Nanobody substitutions against a cupin protein

The target is a Cupin type-2 domain-containing protein.

Target sequence: MKTIIKAQALDEKYFEEDCFITEILNSRESPELSVSKARVEPGVTTILHRLKDTDEKYYILTGIGEMEIDRKRVGEVRSGDFVIIPKNATQRIKNIGTDDLVFLCICFPRFTIENYIEVKE

Starting nanobody, numbered sequentially along the chain: QVQLVESGGGLVQAGDSLRLSCAASGRTDSIYTTAWFRQAPGKEREFVAAIHRNGRIIYYADSVRGRFTISKDNAKNTVNLRMNSLKSEDTAIYYCAAVTRIGFNEGEKEERYDYWGQGTQVTVSS

Predicted structure:
């Protein structure tokens, strides 16, 4: 098991949720938790979705977002803010700033595609 | 499900332009990414270009960058490939393909694509 994960060794990929994702830690050897970095371009709203049986936290690194949880606008978020998304709750975030919105996504248990459920409006 | 039908193939001279069209029908709202692949005789099928449903995220194989342009027409549910400065190396059957499963965009990988058209032949004579 690696004890240091170097940023230079990580690849950013486009996720079909309309954002760019860098998976920092997400493996079967660490099933309890995953950490990804998300980058959302100005004006973009991520696709409305929920994670089955998965708690998620966002930690905002930079930018300004408008957060929606369980189909309700819950407020603006900025650098240093922490967002708590209960398991099974619907979620989406809009970048309302002029720069990229960048945040960590922390999932308990680890994120899997099988648990990602796109929700229609 | 999704059905994809390619059109626009044909015989052209090197240096000519050609426009391929991919018409989607069925559950087109389930498509995340549409792509073109091509297969020359005796070779493996290779990625050409892809466009996400948002119209902004676009990928090209290095061999076609600068010469080919992928675009979409949401009103007609079509994805087009405009091919300029064609070379004999571009001779192939061109396939339209669609991603309908949520995931990371690994648009160059064939296994990512759930639906495929029957293909259209492009022949570039030297």
């Amino acid at each position: 098991m690696k004890t240091i994960i170097k940023a230079q060794a990580l690849d950013e990929k486009y996720f079909e949720e309309d954002c760019f994702i860098t998976e920092i830690l997400n493996s079967r050897e660490s099933p309890e938790l995953s950490v990804s970095k998300a980058r959302v371009e100005p004006g973009v709203t991520t696709i409305l979705h929920r994670l089955k049986d998965t708690d998620e936290k966002y930690y905002i690194l930079t930018g300004i977002g408008e957060m929606e949880i369980d189909r309700k606008r819950v407020g603006e978020v900025r650098s240093g803010d922490f967002v708590i998304i209960p398991k099974n709750a619907t979620q989406r975030i809009k970048n309302i700033g002029t720069d990229d919105l960048v945040f960590l996504c922390i999932c308990f248990p680890r994120f899997t595609i099988e648990n990602y459920i796109e929700v229609k409006e | 499900q999704v059905q994809l039908v390619e059109s626009g193939g044909g015989l052209v001279q090197a240096g000519d332009s050609l426009r391929l069209s991919c018409a989607a029908s069925g559950r087109t709202d389930s498509i995340y990414t549409t792509a073109w692949f091509r297969q020359a005789p005796g070779k493996e099928r290779e990625f050409v270009a892809a466009i996400h449903r948002n119209g902004r995220i676009i990928y090209y194989a290095d061999s076609v960058r600068g010469r080919f342009t992928i675009s979409k027409d949401n009103a007609k549910n079509t994805v087009n490939l405009r091919m300029n400065s064609l070379k004999s190396e571009d001779t192939a059957i061109y396939y339209c393909a669609a991603v309908t499963r949520i995931g990371f965009n690994e648009g160059e990988k064939e296994e990512r694509y759930d639906y495929w058209g029957q293909g259209t032949q492009v022949t570039v004579s030297s």

All structures and outcomes here are computed predictions, not laboratory measurements.

1. What happens when the starting nanobody, the first template, takes I102V, N105G and K109S in CDR3? Prediction: Computed binding is about the same, so the template stays. The smaller V102 still rests against target F15, E16 and Y116. G105 loses packing against target Y14 but keeps the backbone hydrogen bond to it, and position 109 makes no lasting contact either way.

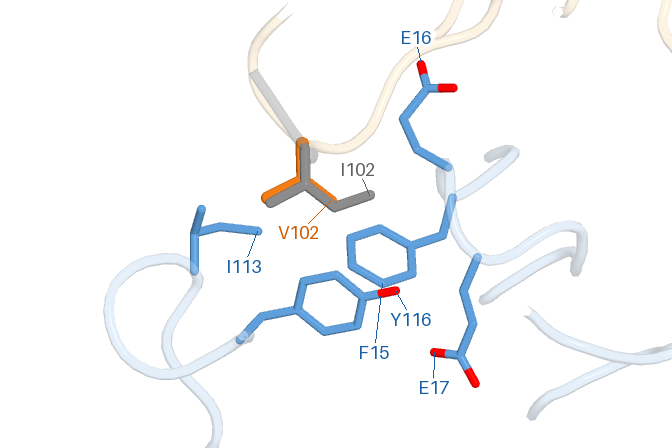
I102V beside target F15, E16 and Y116, with the old side chain gray, the new one orange and target residues blue. Dashes in these pictures mark polar contacts in a single prediction; the description keeps to bonds found in a majority of the models.

2. What does G103R do in CDR3? Prediction: It is predicted to impair binding and is dropped. G103 hydrogen-bonds backbone to backbone with target E16, whereas the variant cannot be placed reliably. Such a close approach probably leaves little room for a side chain.

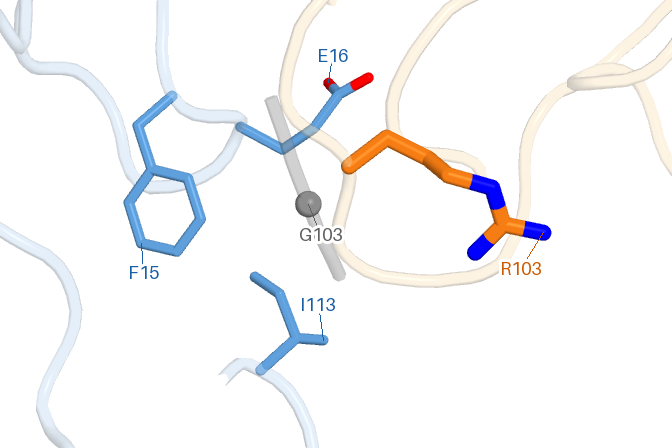
G103R with target F15, E16 and I113.

3. How does I57R in CDR2 fare? Prediction: Computed binding goes up, and this variant becomes the template. Arginine keeps isoleucine's packing against target Y14 and also reaches F20. Nearby, binder R56 gains a salt bridge to target D18, and binder H52 a hydrogen bond to the target E16 backbone. A long, positive side chain seems to suit aromatic rings bordered by acids.

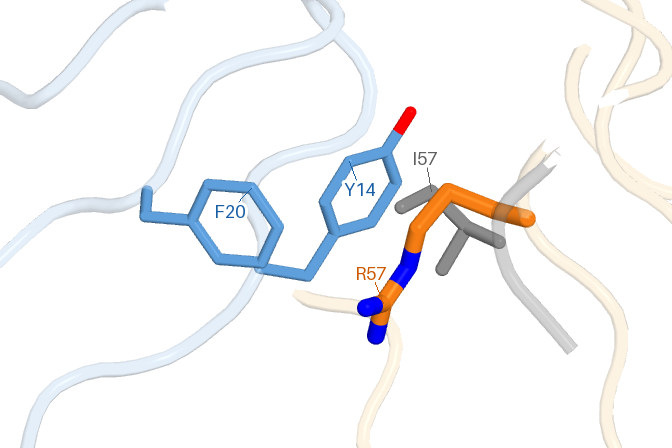
I57R with target Y14 and F20.

4. What follows from T33I in CDR1 with N105G and G107W in CDR3? Prediction: The variant is expected to be a much stronger binder and becomes the template. I33 packs against target E16, which threonine only grazed. W107 lies against target Y14 and E16 and hydrogen-bonds to E16, where glycine had no lasting contact. Position 105 trades its contacts with target Y14 for a backbone hydrogen bond to E16. The added packing plausibly outweighs a few contacts lost elsewhere, but no single substitution can be credited.

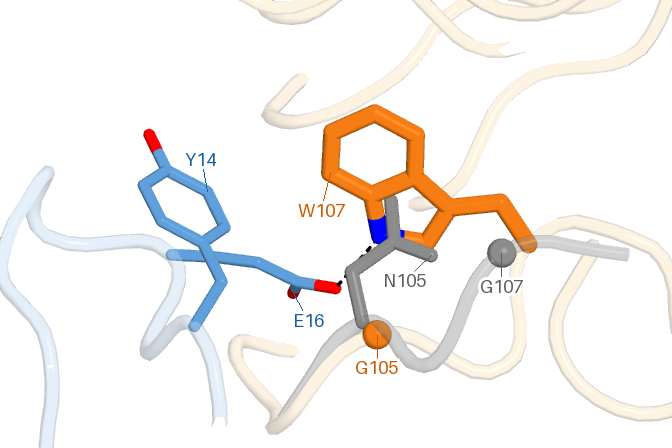
N105G and G107W with target Y14 and E16.

5. What is the effect of F104G in CDR3? Prediction: Computed binding goes down sharply, and the template stays. F104 nestles against target K13, F15, I21 and F111. Without the ring, no dependable bound arrangement emerges, suggesting that it anchors the loop on this largely hydrophobic patch.

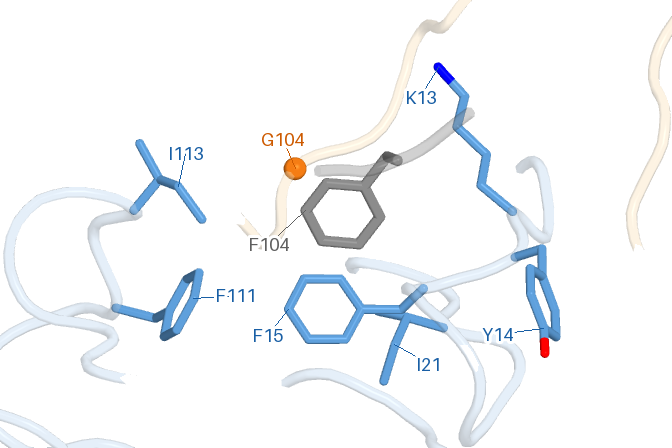
F104G with target K13, F15, I21 and F111.

6. How do G103Y, F104I and G105L act together in CDR3? Prediction: The combination is computed to be very unfavorable and is dropped. In the template, both glycine backbones hydrogen-bond to target E16, flanking the F104 ring. The variant's placement is uncertain, so crowding and loss of the ring are only possible causes.

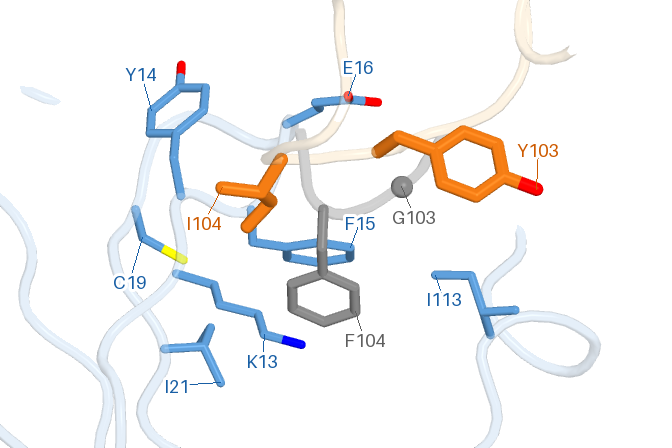
G103Y and F104I, laid onto the template's pose, with target F15, E16 and I21.

7. Does R27A in CDR1 change anything? Prediction: Computed binding is essentially unchanged, and the template stays. Neither arginine nor alanine keeps a steady hold on the target, so this position appears to lie outside the interface.

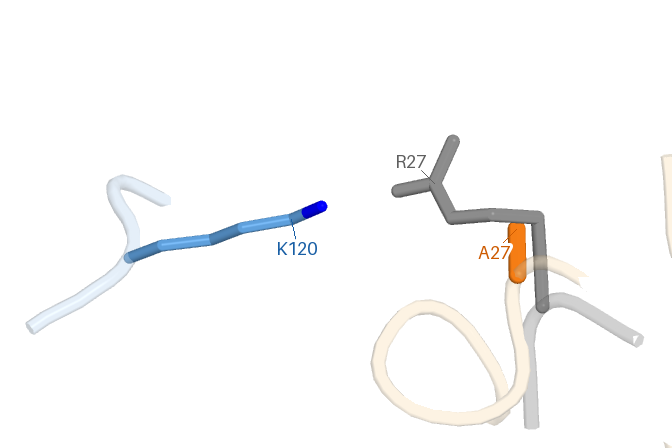
R27A with target K120.

8. What does Y32R do in CDR1? Prediction: It is predicted to impair binding greatly, so Y32 stays. Tyrosine packs against target I47 and E118 and hydrogen-bonds to E118. Arginine offers only a salt bridge to E118, and binder D29 loses its backbone hydrogen bond to target K120. Pairing charges apparently cannot replace the fit of the ring.

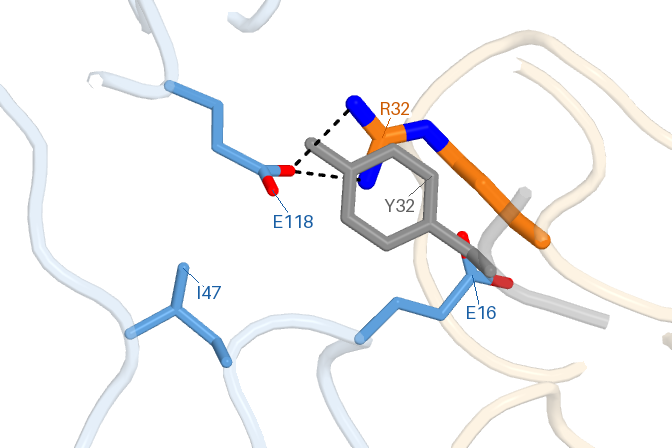
Y32R with target E16, I47 and E118.

9. What comes of R53H in CDR2 with I102N and F104I in CDR3? Prediction: The variant is expected to be a far weaker binder and is set aside. In the template, R53 forms a salt bridge with target E118, while I102 and F104 cover the surface around target F15. No reliable complex emerges for the variant. Lost charge and poorer hydrophobic packing could both contribute.

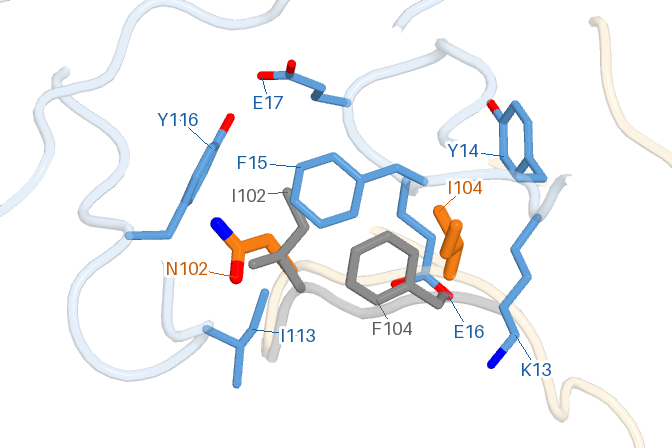
F104I and I102N, laid onto the template's pose, with target K13, F15 and Y116.

10. How does R57E in CDR2 fare? Prediction: Computed binding falls steeply, and R57 is kept. In the current template, R57 packs against target Y14 and F20 and forms salt bridges with D18 and E41. Glutamate retains only the Y14 packing and brings negative charge close to target E41, which probably repels it.

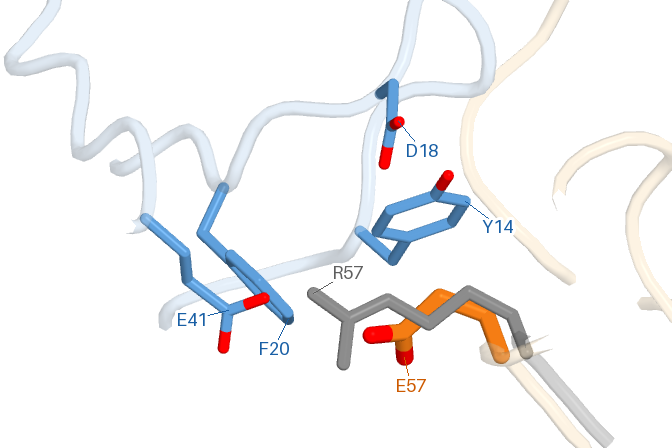
R57E with target Y14, D18, F20 and E41.

11. What happens with I33T in CDR1, I58T in CDR2 and W107G in CDR3? Prediction: The set is computed to be unfavorable, and the template stays. T33 only brushes target E16, and G107 loses tryptophan's contacts with target Y14 and E16. Position 58 has no regular contact either way. This supports a role for I33, W107 or both, without separating them.

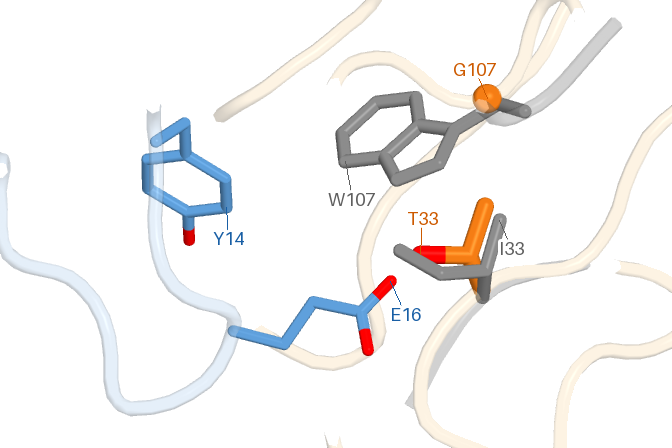
W107G and I33T with target Y14 and E16.

12. What is the effect of R53L in CDR2? Prediction: Predicted binding is much weaker, so R53 stays. Leucine gives up the salt bridge to target E118 and scarcely reaches target I47. That bridge seems to matter more than any repulsion between R53 and nearby target K120.

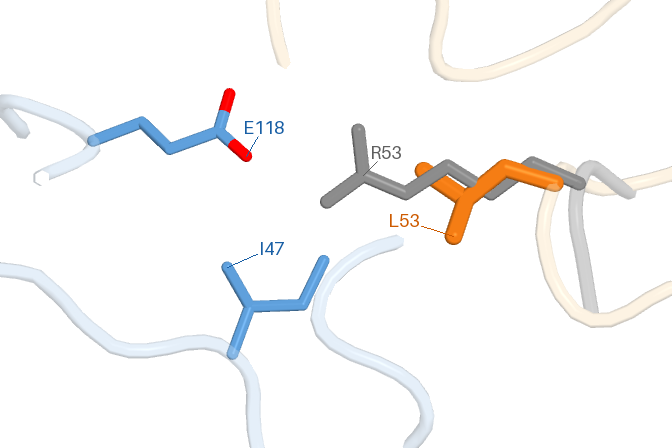
R53L with target I47 and E118.

13. What does H52Y do in CDR2? Prediction: It is computed to be strongly unfavorable and is dropped. Tyrosine still packs against target Y14 and E16 but loses histidine's hydrogen bonds to Y14 and the E16 backbone. Binder R56 and R57 also lose their salt bridges to target D18, so the larger ring may disturb the surrounding polar network.

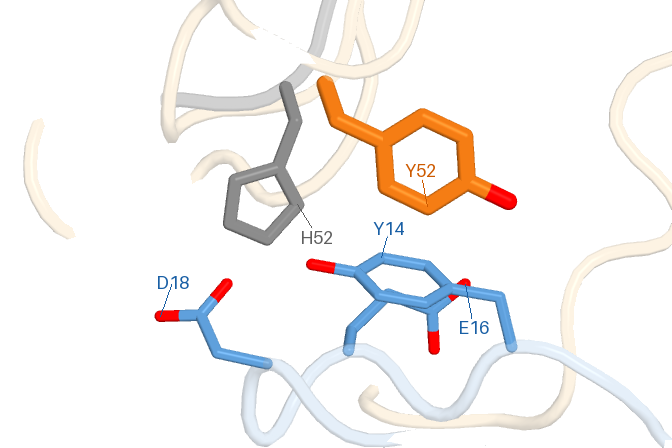
H52Y with target Y14, E16 and D18.

14. How does R112Y in CDR3 compare? Prediction: Computed binding goes down, and the template is retained. A salt bridge with target E16 gives way to a hydrogen bond and packing, while binder I102 loses contact with target I113. The glutamate seems to prefer a charged partner here.

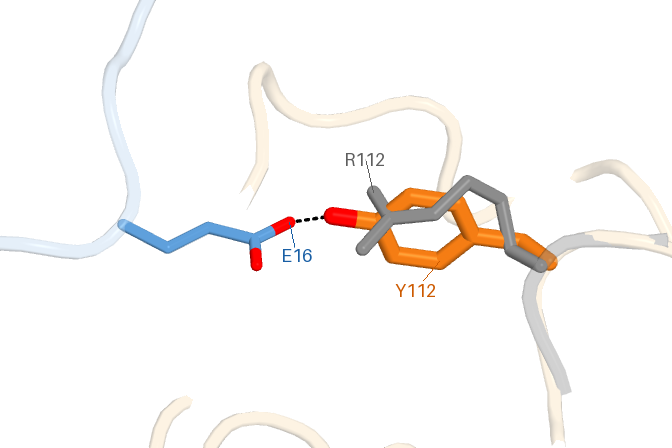
R112Y with target E16.

15. What follows from G103L in CDR3? Prediction: The variant is expected to be a much weaker binder and is dropped. Glycine's backbone hydrogen-bonds to target E16, but with leucine the binding arrangement is uncertain. As with arginine, lack of space is a plausible cause.

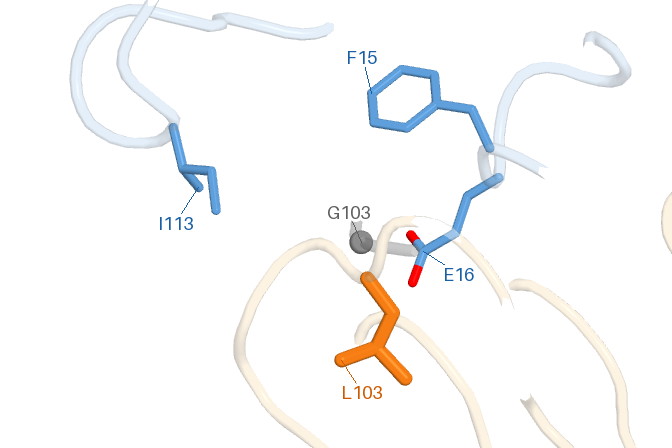
G103L with target F15, E16 and I113.

16. What does G103D do at the same position? Prediction: Predicted binding is far weaker, and glycine stays. Aspartate loses the backbone hydrogen bonds to target E16 and only skims target Y14, F15 and I113. Positive, hydrophobic and negative replacements all fare poorly, pointing to glycine's small size or backbone flexibility.

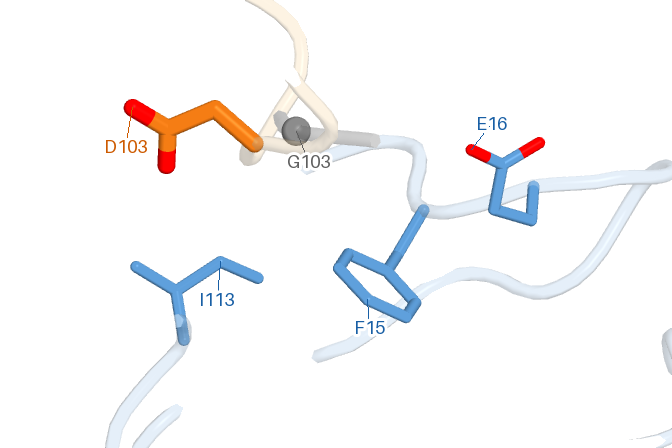
G103D with target F15, E16 and I113.

The best design overall is variant 4, carrying T33I, I57R, N105G and G107W. Its predicted binding is much stronger than the starting nanobody's, with moderate confidence in the modelled interface.

Final sequence: QVQLVESGGGLVQAGDSLRLSCAASGRTDSIYITAWFRQAPGKEREFVAAIHRNGRRIYYADSVRGRFTISKDNAKNTVNLRMNSLKSEDTAIYYCAAVTRIGFGEWEKEERYDYWGQGTQVTVSS

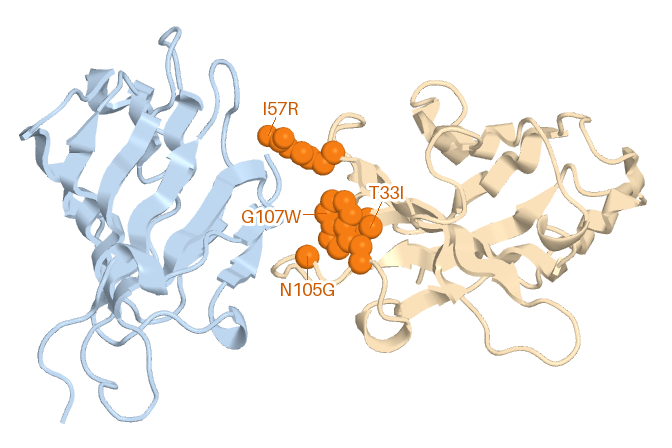
The final complex, with the target pale blue, the binder pale orange and side chains that differ from the start as orange spheres.

The predictions favor a binder that closely surrounds target Y14, F15 and E16. In CDR3, that means glycine at 103 for backbone pairing with target E16, and phenylalanine at 104 for the hydrophobic patch. Position 102 appears to accept isoleucine or valine. Binder I33, G105 and W107 are favored as a group, and histidine at 52 supplies both packing and hydrogen bonds.

Around this core, the predictions favor arginines facing target acids: 53 toward E118, 57 toward D18 and E41, and 112 toward E16. They argue against removing or reversing those charges, adding a side chain at 103, removing the ring at 104, or placing tyrosine at 52. Positive charge is not favored everywhere: at binder position 32, tyrosine's packing and hydrogen bond are preferred to arginine's salt bridge.